# Substitutions in a Nanobody Against a Ribonuclease P Protein

The target was the ribonuclease P protein component from Candidatus Kaiserbacteria.

Target sequence: MTRDVRLKRADVAAFGRPSKRFHGALFSLSVAPLPPVRQWAYACIVSKRVAGKATHRNRIKRRCREAARRSLKEFPPQKPAALVFRAKEAAGEATFADIDADVRALVDKIARTGYNLSQ

Starting nanobody, numbered sequentially: QVKLEESGGGLVQAGGSLRLSCAASERSLSKYAMAWFRQAPGAEREFVAVITGRFGITYYADSVKGRFTISRDNAKVTVYLQMNNLKREDTAVYFCAVIKRDGGLDDPDYVDYWGQGTQVTVSS

A model of the two together, with the target as the first chain:
Amino acid sequence: MTRDVRLKRADVAAFGRPSKRFHGALFSLSVAPLPPVRQWAYACIVSKRVAGKATHRNRIKRRCREAARRSLKEFPPQKPAALVFRAKEAAGEATFADIDADVRALVDKIARTGYNLSQ
Amino acid sequence: QVKLEESGGGLVQAGGSLRLSCAASERSLSKYAMAWFRQAPGAEREFVAVITGRFGITYYADSVKGRFTISRDNAKVTVYLQMNNLKREDTAVYFCAVIKRDGGLDDPDYVDYWGQGTQVTVSS
């Protein structure tokens, strides 16, 4: 079964400082450890500075979540991880192809090099 | 009426380089992602690289990462694939692709237009 686990907004706020952060053209990705009962969980955050209309923000969130889900199924993290994608202002003008490419590149970074969660 | 014309294929020795080009016939395609796929004899087409139209964001198959570079000419609807440090396993027909629909950019089933292909042969 696919392990498409979404983080609630309250869970994101409670993460504190992540041990690793990665930057793409459209998103930054923060990575933190998860308990071993799940393999990954993710959230996509889009602020009003990125898009003023809620319908637009929701469209960006949906595209980000779909890209993350597909990428993590194909390239799951080696250790249980929580992944928070935060949209940069440029994401307000992005196509789905742009979002998909950026998110996949970020997931690839954690799959290839891992991440240091000891801290 | 959409045409994708690949060029730059040929025979090259292992460790060598080639640069593939693909020109699209319609300017309206400049806003869409363009990709390269390849097909070795007896195999399915596999993803190589993609570049998006608006922000030029790229990603690559693991097998070519660090050796191949995809780019595009913003003034023309032309995509390039610079292939360095070529290996025998890179031997294949290389296809240019345009992807207009939402979906997997690395999935050949989501490609809207294919080129005719150009042969790349890497000898030892």

All structures and binding outcomes described here were predicted by modeling, not measured.

## 1. F55L and L105Y

In the nanobody's CDR2, Phe55 rested against target Leu26, Ala90, Glu93, Ala94 and Asp98, and its backbone hydrogen-bonded to Asp98. In CDR3, Leu105 touched target Ala97 and Asp100.

The design was a poorer predicted binder than the starting sequence, which remained the baseline. No reliable complex emerged. Leucine may have underfilled the space of the phenyl ring, or tyrosine may have crowded position 105.

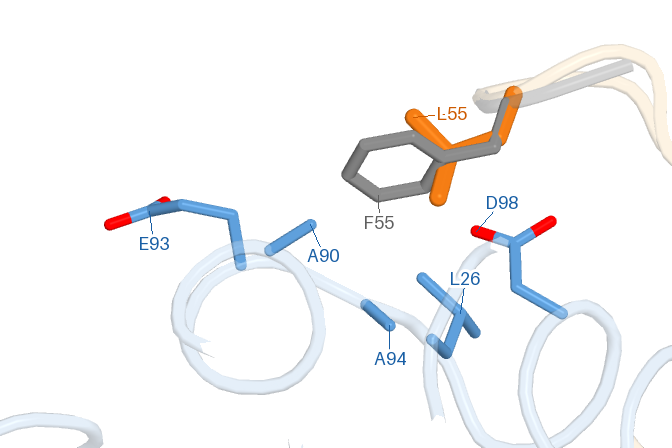
F55L beside target Leu26, Ala90, Glu93, Ala94 and Asp98, with the old side chain gray, the new one orange and target residues blue. The close-ups each come from a single predicted structure, whose polar contacts are dashed; the text follows the consensus of the predictions, so the two can differ.

## 2. R54L and F55Y

Arg54, in CDR2, lay against target Glu93, forming a salt bridge and a hydrogen bond to its backbone. Its neighbor Phe55 covered the patch around target Leu26 and Ala94.

This pair scored far below the baseline and was discarded. Its placement on the target was uncertain. Leucine cannot replace arginine's polar bonds, and tyrosine's hydroxyl might have been costly to bury, so either substitution could have been responsible.

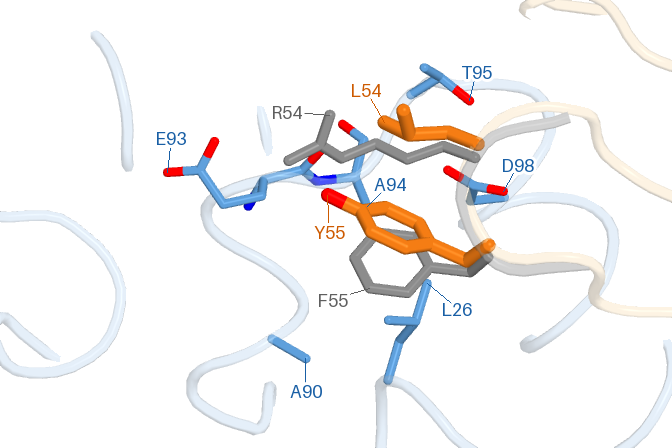
R54L and F55Y, laid onto the earlier pose, near target Leu26, Ala90, Glu93, Ala94, Thr95 and Asp98.

## 3. S30I and Y110R

Neither Ser30 in CDR1 nor Tyr110 in CDR3 made consistent contact with the target.

The result was a better predicted binder, and both substitutions entered the baseline. The new residues also lacked steady contacts, which left the gain unexplained. An indirect effect on loop shape was possible.

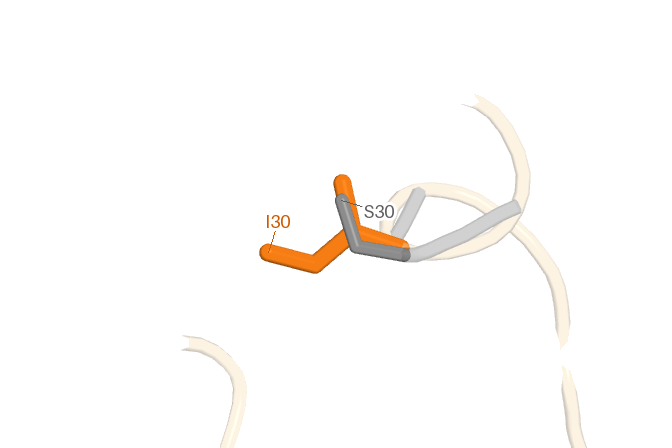
S30I, with no target residue close enough to be drawn.

## 4. Y59Q and L105I

In the new baseline, CDR2 residue Tyr59 leaned on target Ala101 and Arg104, while Leu105 touched only Ala97.

The design scored about level with the baseline, so neither substitution was kept. Gln59 contacted target Arg104 and Ala105. Ile105 reached Ala97, Asp100 and Ala101 and made a backbone hydrogen bond to Asp100, while binder Asp102 gained a salt bridge to target Arg62. Better packing at 105 may have offset the loss of the ring at 59, or both changes may have been neutral.

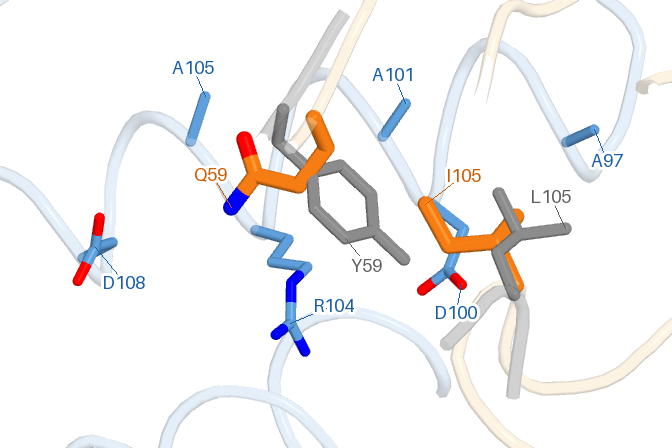
Y59Q and L105I near target Ala97, Asp100, Ala101, Arg104, Ala105 and Asp108.

## 5. D102L

The nanobody's Asp102, in CDR3, sat against target Phe96.

With leucine there, the design was a much poorer predicted binder and was dropped. The model could not place it confidently. A hydrophobic residue might seem suited to a neighboring phenylalanine, but target Arg63 was also nearby, and the site probably favored a small, negatively charged side chain.

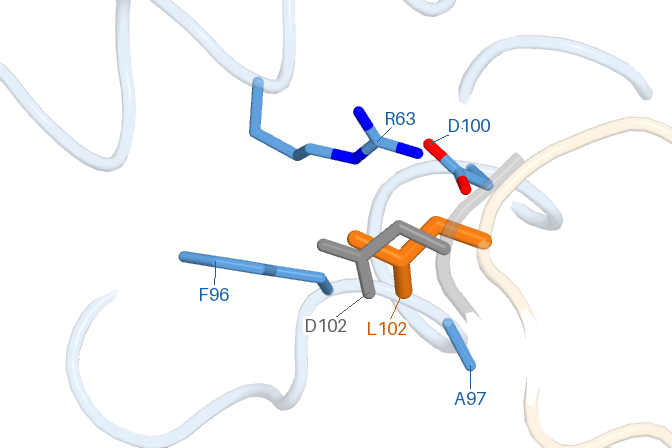
D102L near target Arg63, Phe96, Ala97 and Asp100.

## 6. Y59L and D102L

Leucine replaced both Tyr59, which touched target Ala101 and Arg104, and binder Asp102, which touched Phe96.

The baseline stayed in place, as this design scored far below it and had no dependable binding geometry. D102L alone had been enough for a large loss, so little could be learned about Leu59 except that it provided no rescue.

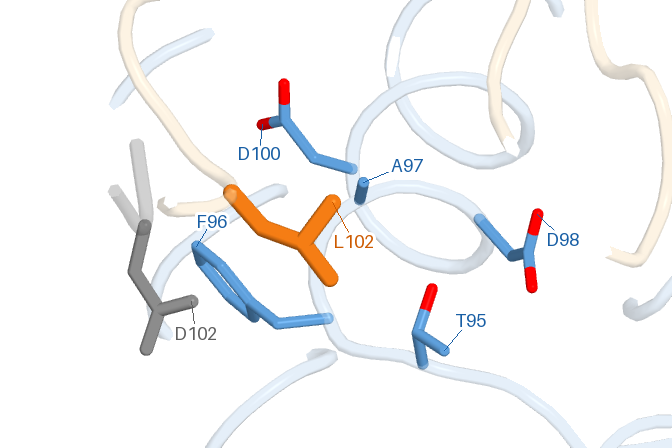
D102L, laid onto the earlier pose, near target Thr95, Phe96, Ala97, Asp98 and Asp100.

## 7. G103S and L105I

Gly103, in CDR3, only grazed target Arg70 and Phe96. Leu105 rested on Ala97.

Together the substitutions produced a much better predicted binder, which became the baseline. Ser103 formed a backbone-to-backbone hydrogen bond with target Ala97. Ile105 again packed against Ala97, Asp100 and Ala101, with a backbone hydrogen bond to Asp100.

Binder Asp102 gained a hydrogen bond to the backbone of target Phe96, binder Asp106 approached the similarly charged Asp100, and framework Asp62 exchanged its salt bridge with target Arg112 for contact with Phe75. The hydrogen bonds from Arg54 to Glu93 and from Phe55 to Asp98 disappeared.

Serine and β-branched isoleucine both allow less backbone freedom than the residues they replaced, and may have settled CDR3 against the target helix. L105I had brought no net gain alongside Y59Q, but neither substitution was tested alone.

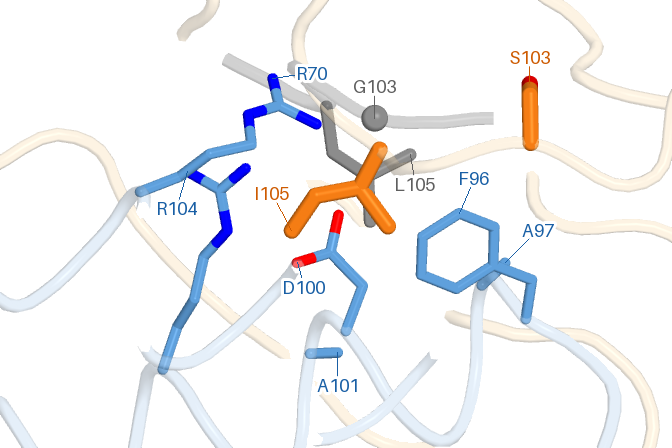
G103S and L105I near target Arg70, Phe96, Ala97, Asp100, Ala101 and Arg104.

## 8. D106R and D107S

In CDR3, Asp106 formed salt bridges with target Arg70 and Arg104, despite lying close to Asp100. Binder Asp107 had no regular partner.

The design fell far below the baseline and was rejected. No trustworthy pose was obtained. Placing a positive charge between two target arginines was a likely cause, although the pair also removed a second negative charge.

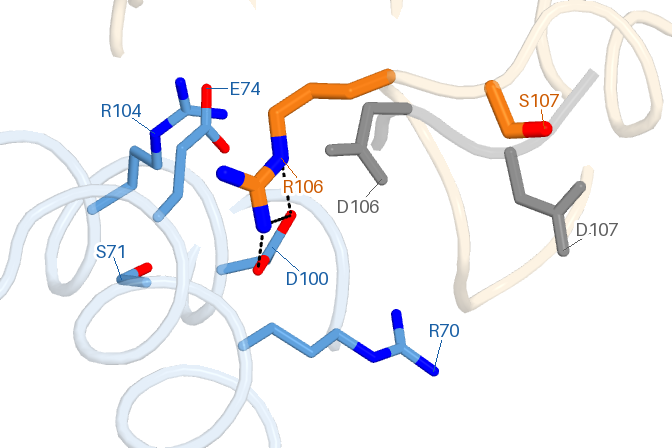
D106R and D107S near target Arg70, Ser71, Glu74, Asp100 and Arg104.

## 9. D102W and I105N

Binder Asp102 now held a salt bridge to target Arg63 as well as its hydrogen bond to the Phe96 backbone. Ile105 covered Ala97, Asp100 and Ala101.

A much poorer predicted binder resulted, and the baseline was retained. The complex was too uncertain to assign contacts. Tryptophan, like leucine earlier, removed the charge at 102, while asparagine brought a polar amide to two alanine methyl groups. Either could have contributed.

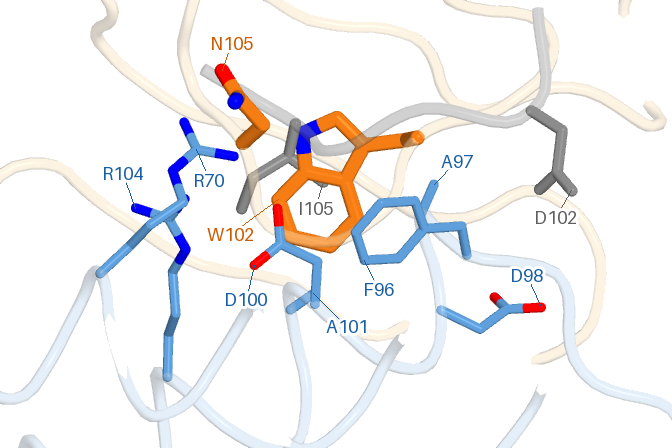
D102W and I105N, laid onto the earlier pose, near target Arg70, Phe96, Ala97, Asp98, Asp100, Ala101 and Arg104.

## 10. F55K and I105K

Lysine replaced Phe55, on the patch around target Leu26, Ala90 and Ala94, and Ile105, on Ala97, Asp100 and Ala101.

This design scored far below the baseline and was set aside, again without a credible pose. Both sites included acidic target residues, but any attraction to them probably could not repay the lost hydrophobic packing and the cost of stripping water from lysine.

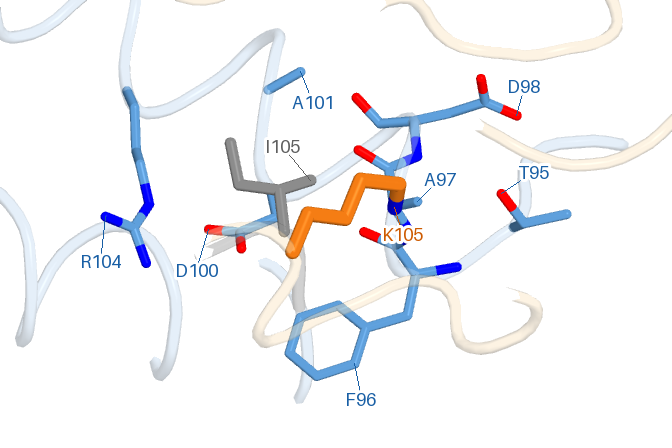
I105K, laid onto the earlier pose, near target Thr95, Phe96, Ala97, Asp98, Asp100, Ala101 and Arg104.

## 11. Y59R

Tyr59 by now lay along target Ala101, Arg104, Ala105 and Asp108.

Arginine made the nanobody a much poorer predicted binder and was not adopted. No well-defined complex was found. Although arginine could in principle pair with Asp108, repulsion from target Arg104 may have dominated. That would fit the earlier tolerance of uncharged glutamine alongside L105I.

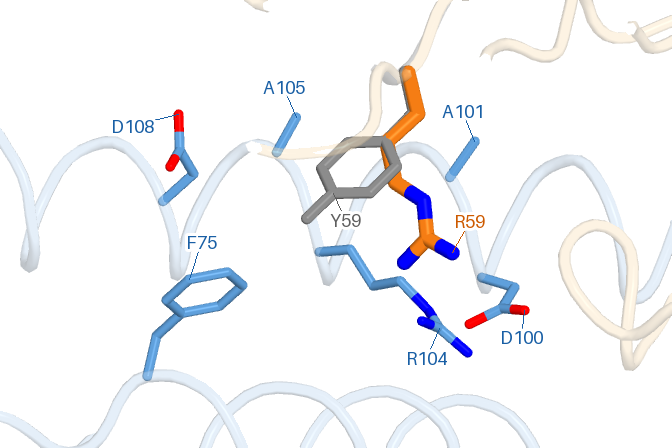
Y59R, laid onto the earlier pose, near target Phe75, Asp100, Ala101, Arg104, Ala105 and Asp108.

## 12. D106R

This substitution changed only binder Asp106, the salt-bridge partner of target Arg70 and Arg104.

The design scored far below the baseline, which was unchanged. It too lacked a reliable pose. Charge reversal at 106 was thus sufficient for a large loss without D107S, probably because two attractions became repulsions.

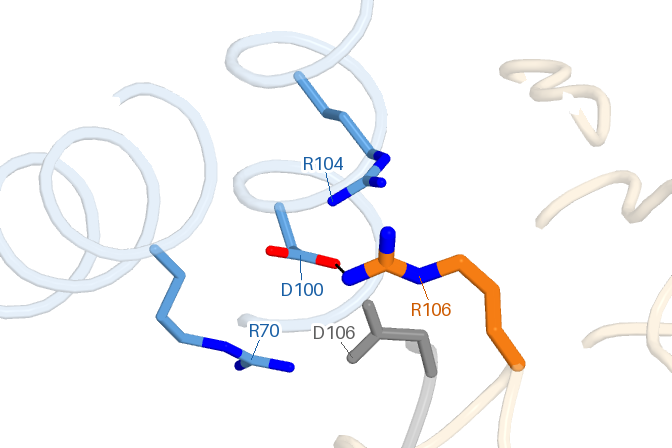
D106R near target Arg70, Asp100 and Arg104.

## 13. I57L

Ile57, in CDR2, nestled against target Ala25, Leu26, Asp98, Ala101 and Asp102.

Predicted binding was essentially unchanged, and isoleucine was retained. Leu57 kept every contact except Ala101. Phe55 regained its backbone hydrogen bond to target Asp98, and framework Lys65 approached the positively charged target Arg112. The site apparently accepted either branching pattern in a hydrophobic side chain of this size.

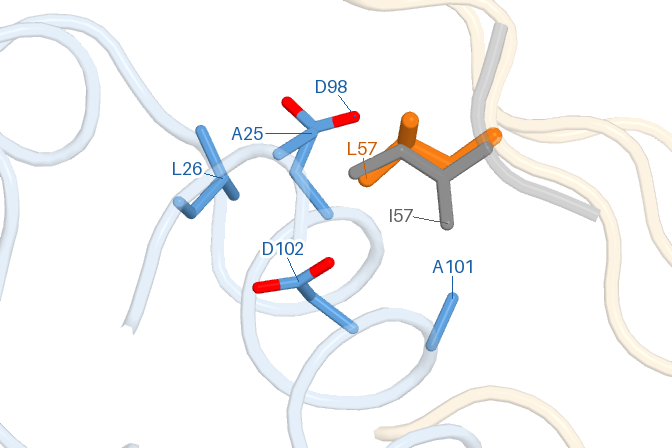
I57L near target Ala25, Leu26, Asp98, Ala101 and Asp102.

## 14. G104R

Gly104, in CDR3, made only glancing contact with target Phe96 and Asp100.

The design scored above the baseline and replaced it. The nanobody's new Arg104 packed against target Arg70, Phe96 and Asp100, and Lys65 came to rest on target Arg112. Both contacts brought positive charges together, but the long arginine side chain probably covered enough unused surface to compensate. Nearby Asp100 may have eased the repulsion from Arg70.

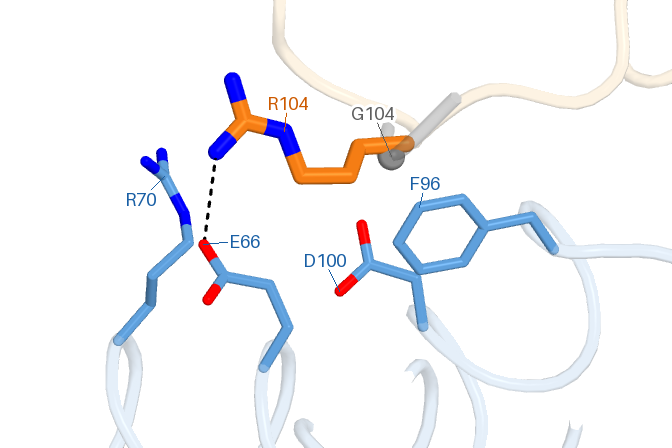
G104R near target Glu66, Arg70, Phe96 and Asp100.

## 15. S103G and D106R

Ser103 shared a backbone hydrogen bond with target Ala97, while Asp106 bridged target Arg70 and Arg104.

The combination was a much poorer predicted binder and was not carried forward. Gly103 had no steady contact. Arg106 formed a salt bridge with target Glu74 but lay against the like charge of target Arg104. Binder Arg104 lost Phe96 and Asp100, and Tyr59 lost Ala101, although Arg54 recovered its hydrogen bond to the Glu93 backbone. CDR3 appeared to have loosened. Since D106R alone had been very damaging, the cost of S103G could not be separated.

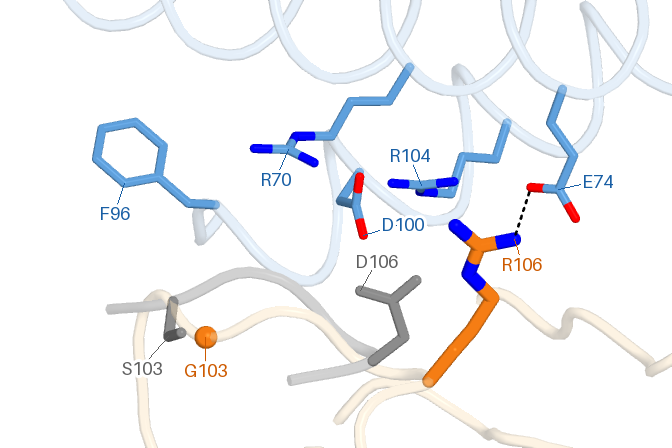
S103G and D106R near target Arg70, Glu74, Phe96, Asp100 and Arg104.

## The resulting design

The best design was number 14, carrying S30I, G103S, G104R, L105I and Y110R. It was a much better predicted binder than the starting nanobody, with a confidently modeled interface.

Final sequence: QVKLEESGGGLVQAGGSLRLSCAASERSLIKYAMAWFRQAPGAEREFVAVITGRFGITYYADSVKGRFTISRDNAKVTVYLQMNNLKREDTAVYFCAVIKRDSRIDDPDRVDYWGQGTQVTVSS

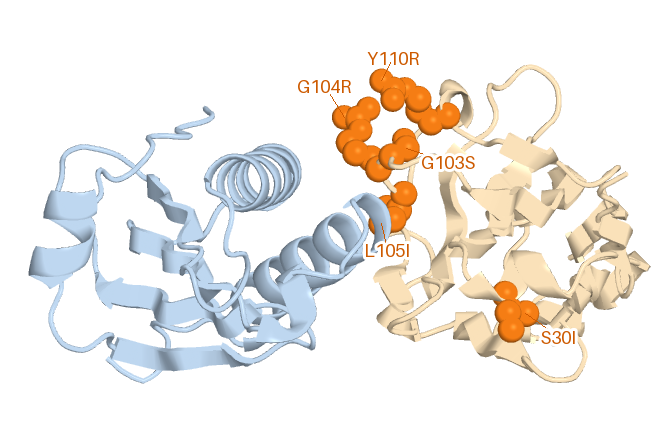
The final complex, with the target pale blue, the binder pale orange and side chains differing from the start shown as orange spheres.

## What the predictions favored

CDR2 and CDR3 carried most of the interface, gripping the target helix that runs from Phe96 through Asp108. In CDR2, the predictions favored keeping Phe55 over target Leu26 and the nearby alanines, isoleucine or leucine at 57, and an uncharged residue such as tyrosine at 59. Thr52 and Arg54 supplied polar bonds to target Asp98 and Glu93, and framework Lys65 paired with Asp108.

In CDR3, they favored aspartates at 102 and 106, facing target Arg63 and the Arg70 and Arg104 pair, respectively. Between these, the preferred arrangement was Ser103 bonded to the Ala97 backbone, a long arginine at 104 over Phe96, and a compact hydrophobic isoleucine at 105.

The clearest changes to avoid were leucine at 102 and arginine at 59 or 106. Designs that replaced Phe55, or put tyrosine, asparagine or lysine at 105, also fared poorly, though these were tested only in pairs. Positive charge therefore had to be judged site by site: it was accepted at binder position 104, where it added packing, and disfavored where it displaced an established contact with a target arginine.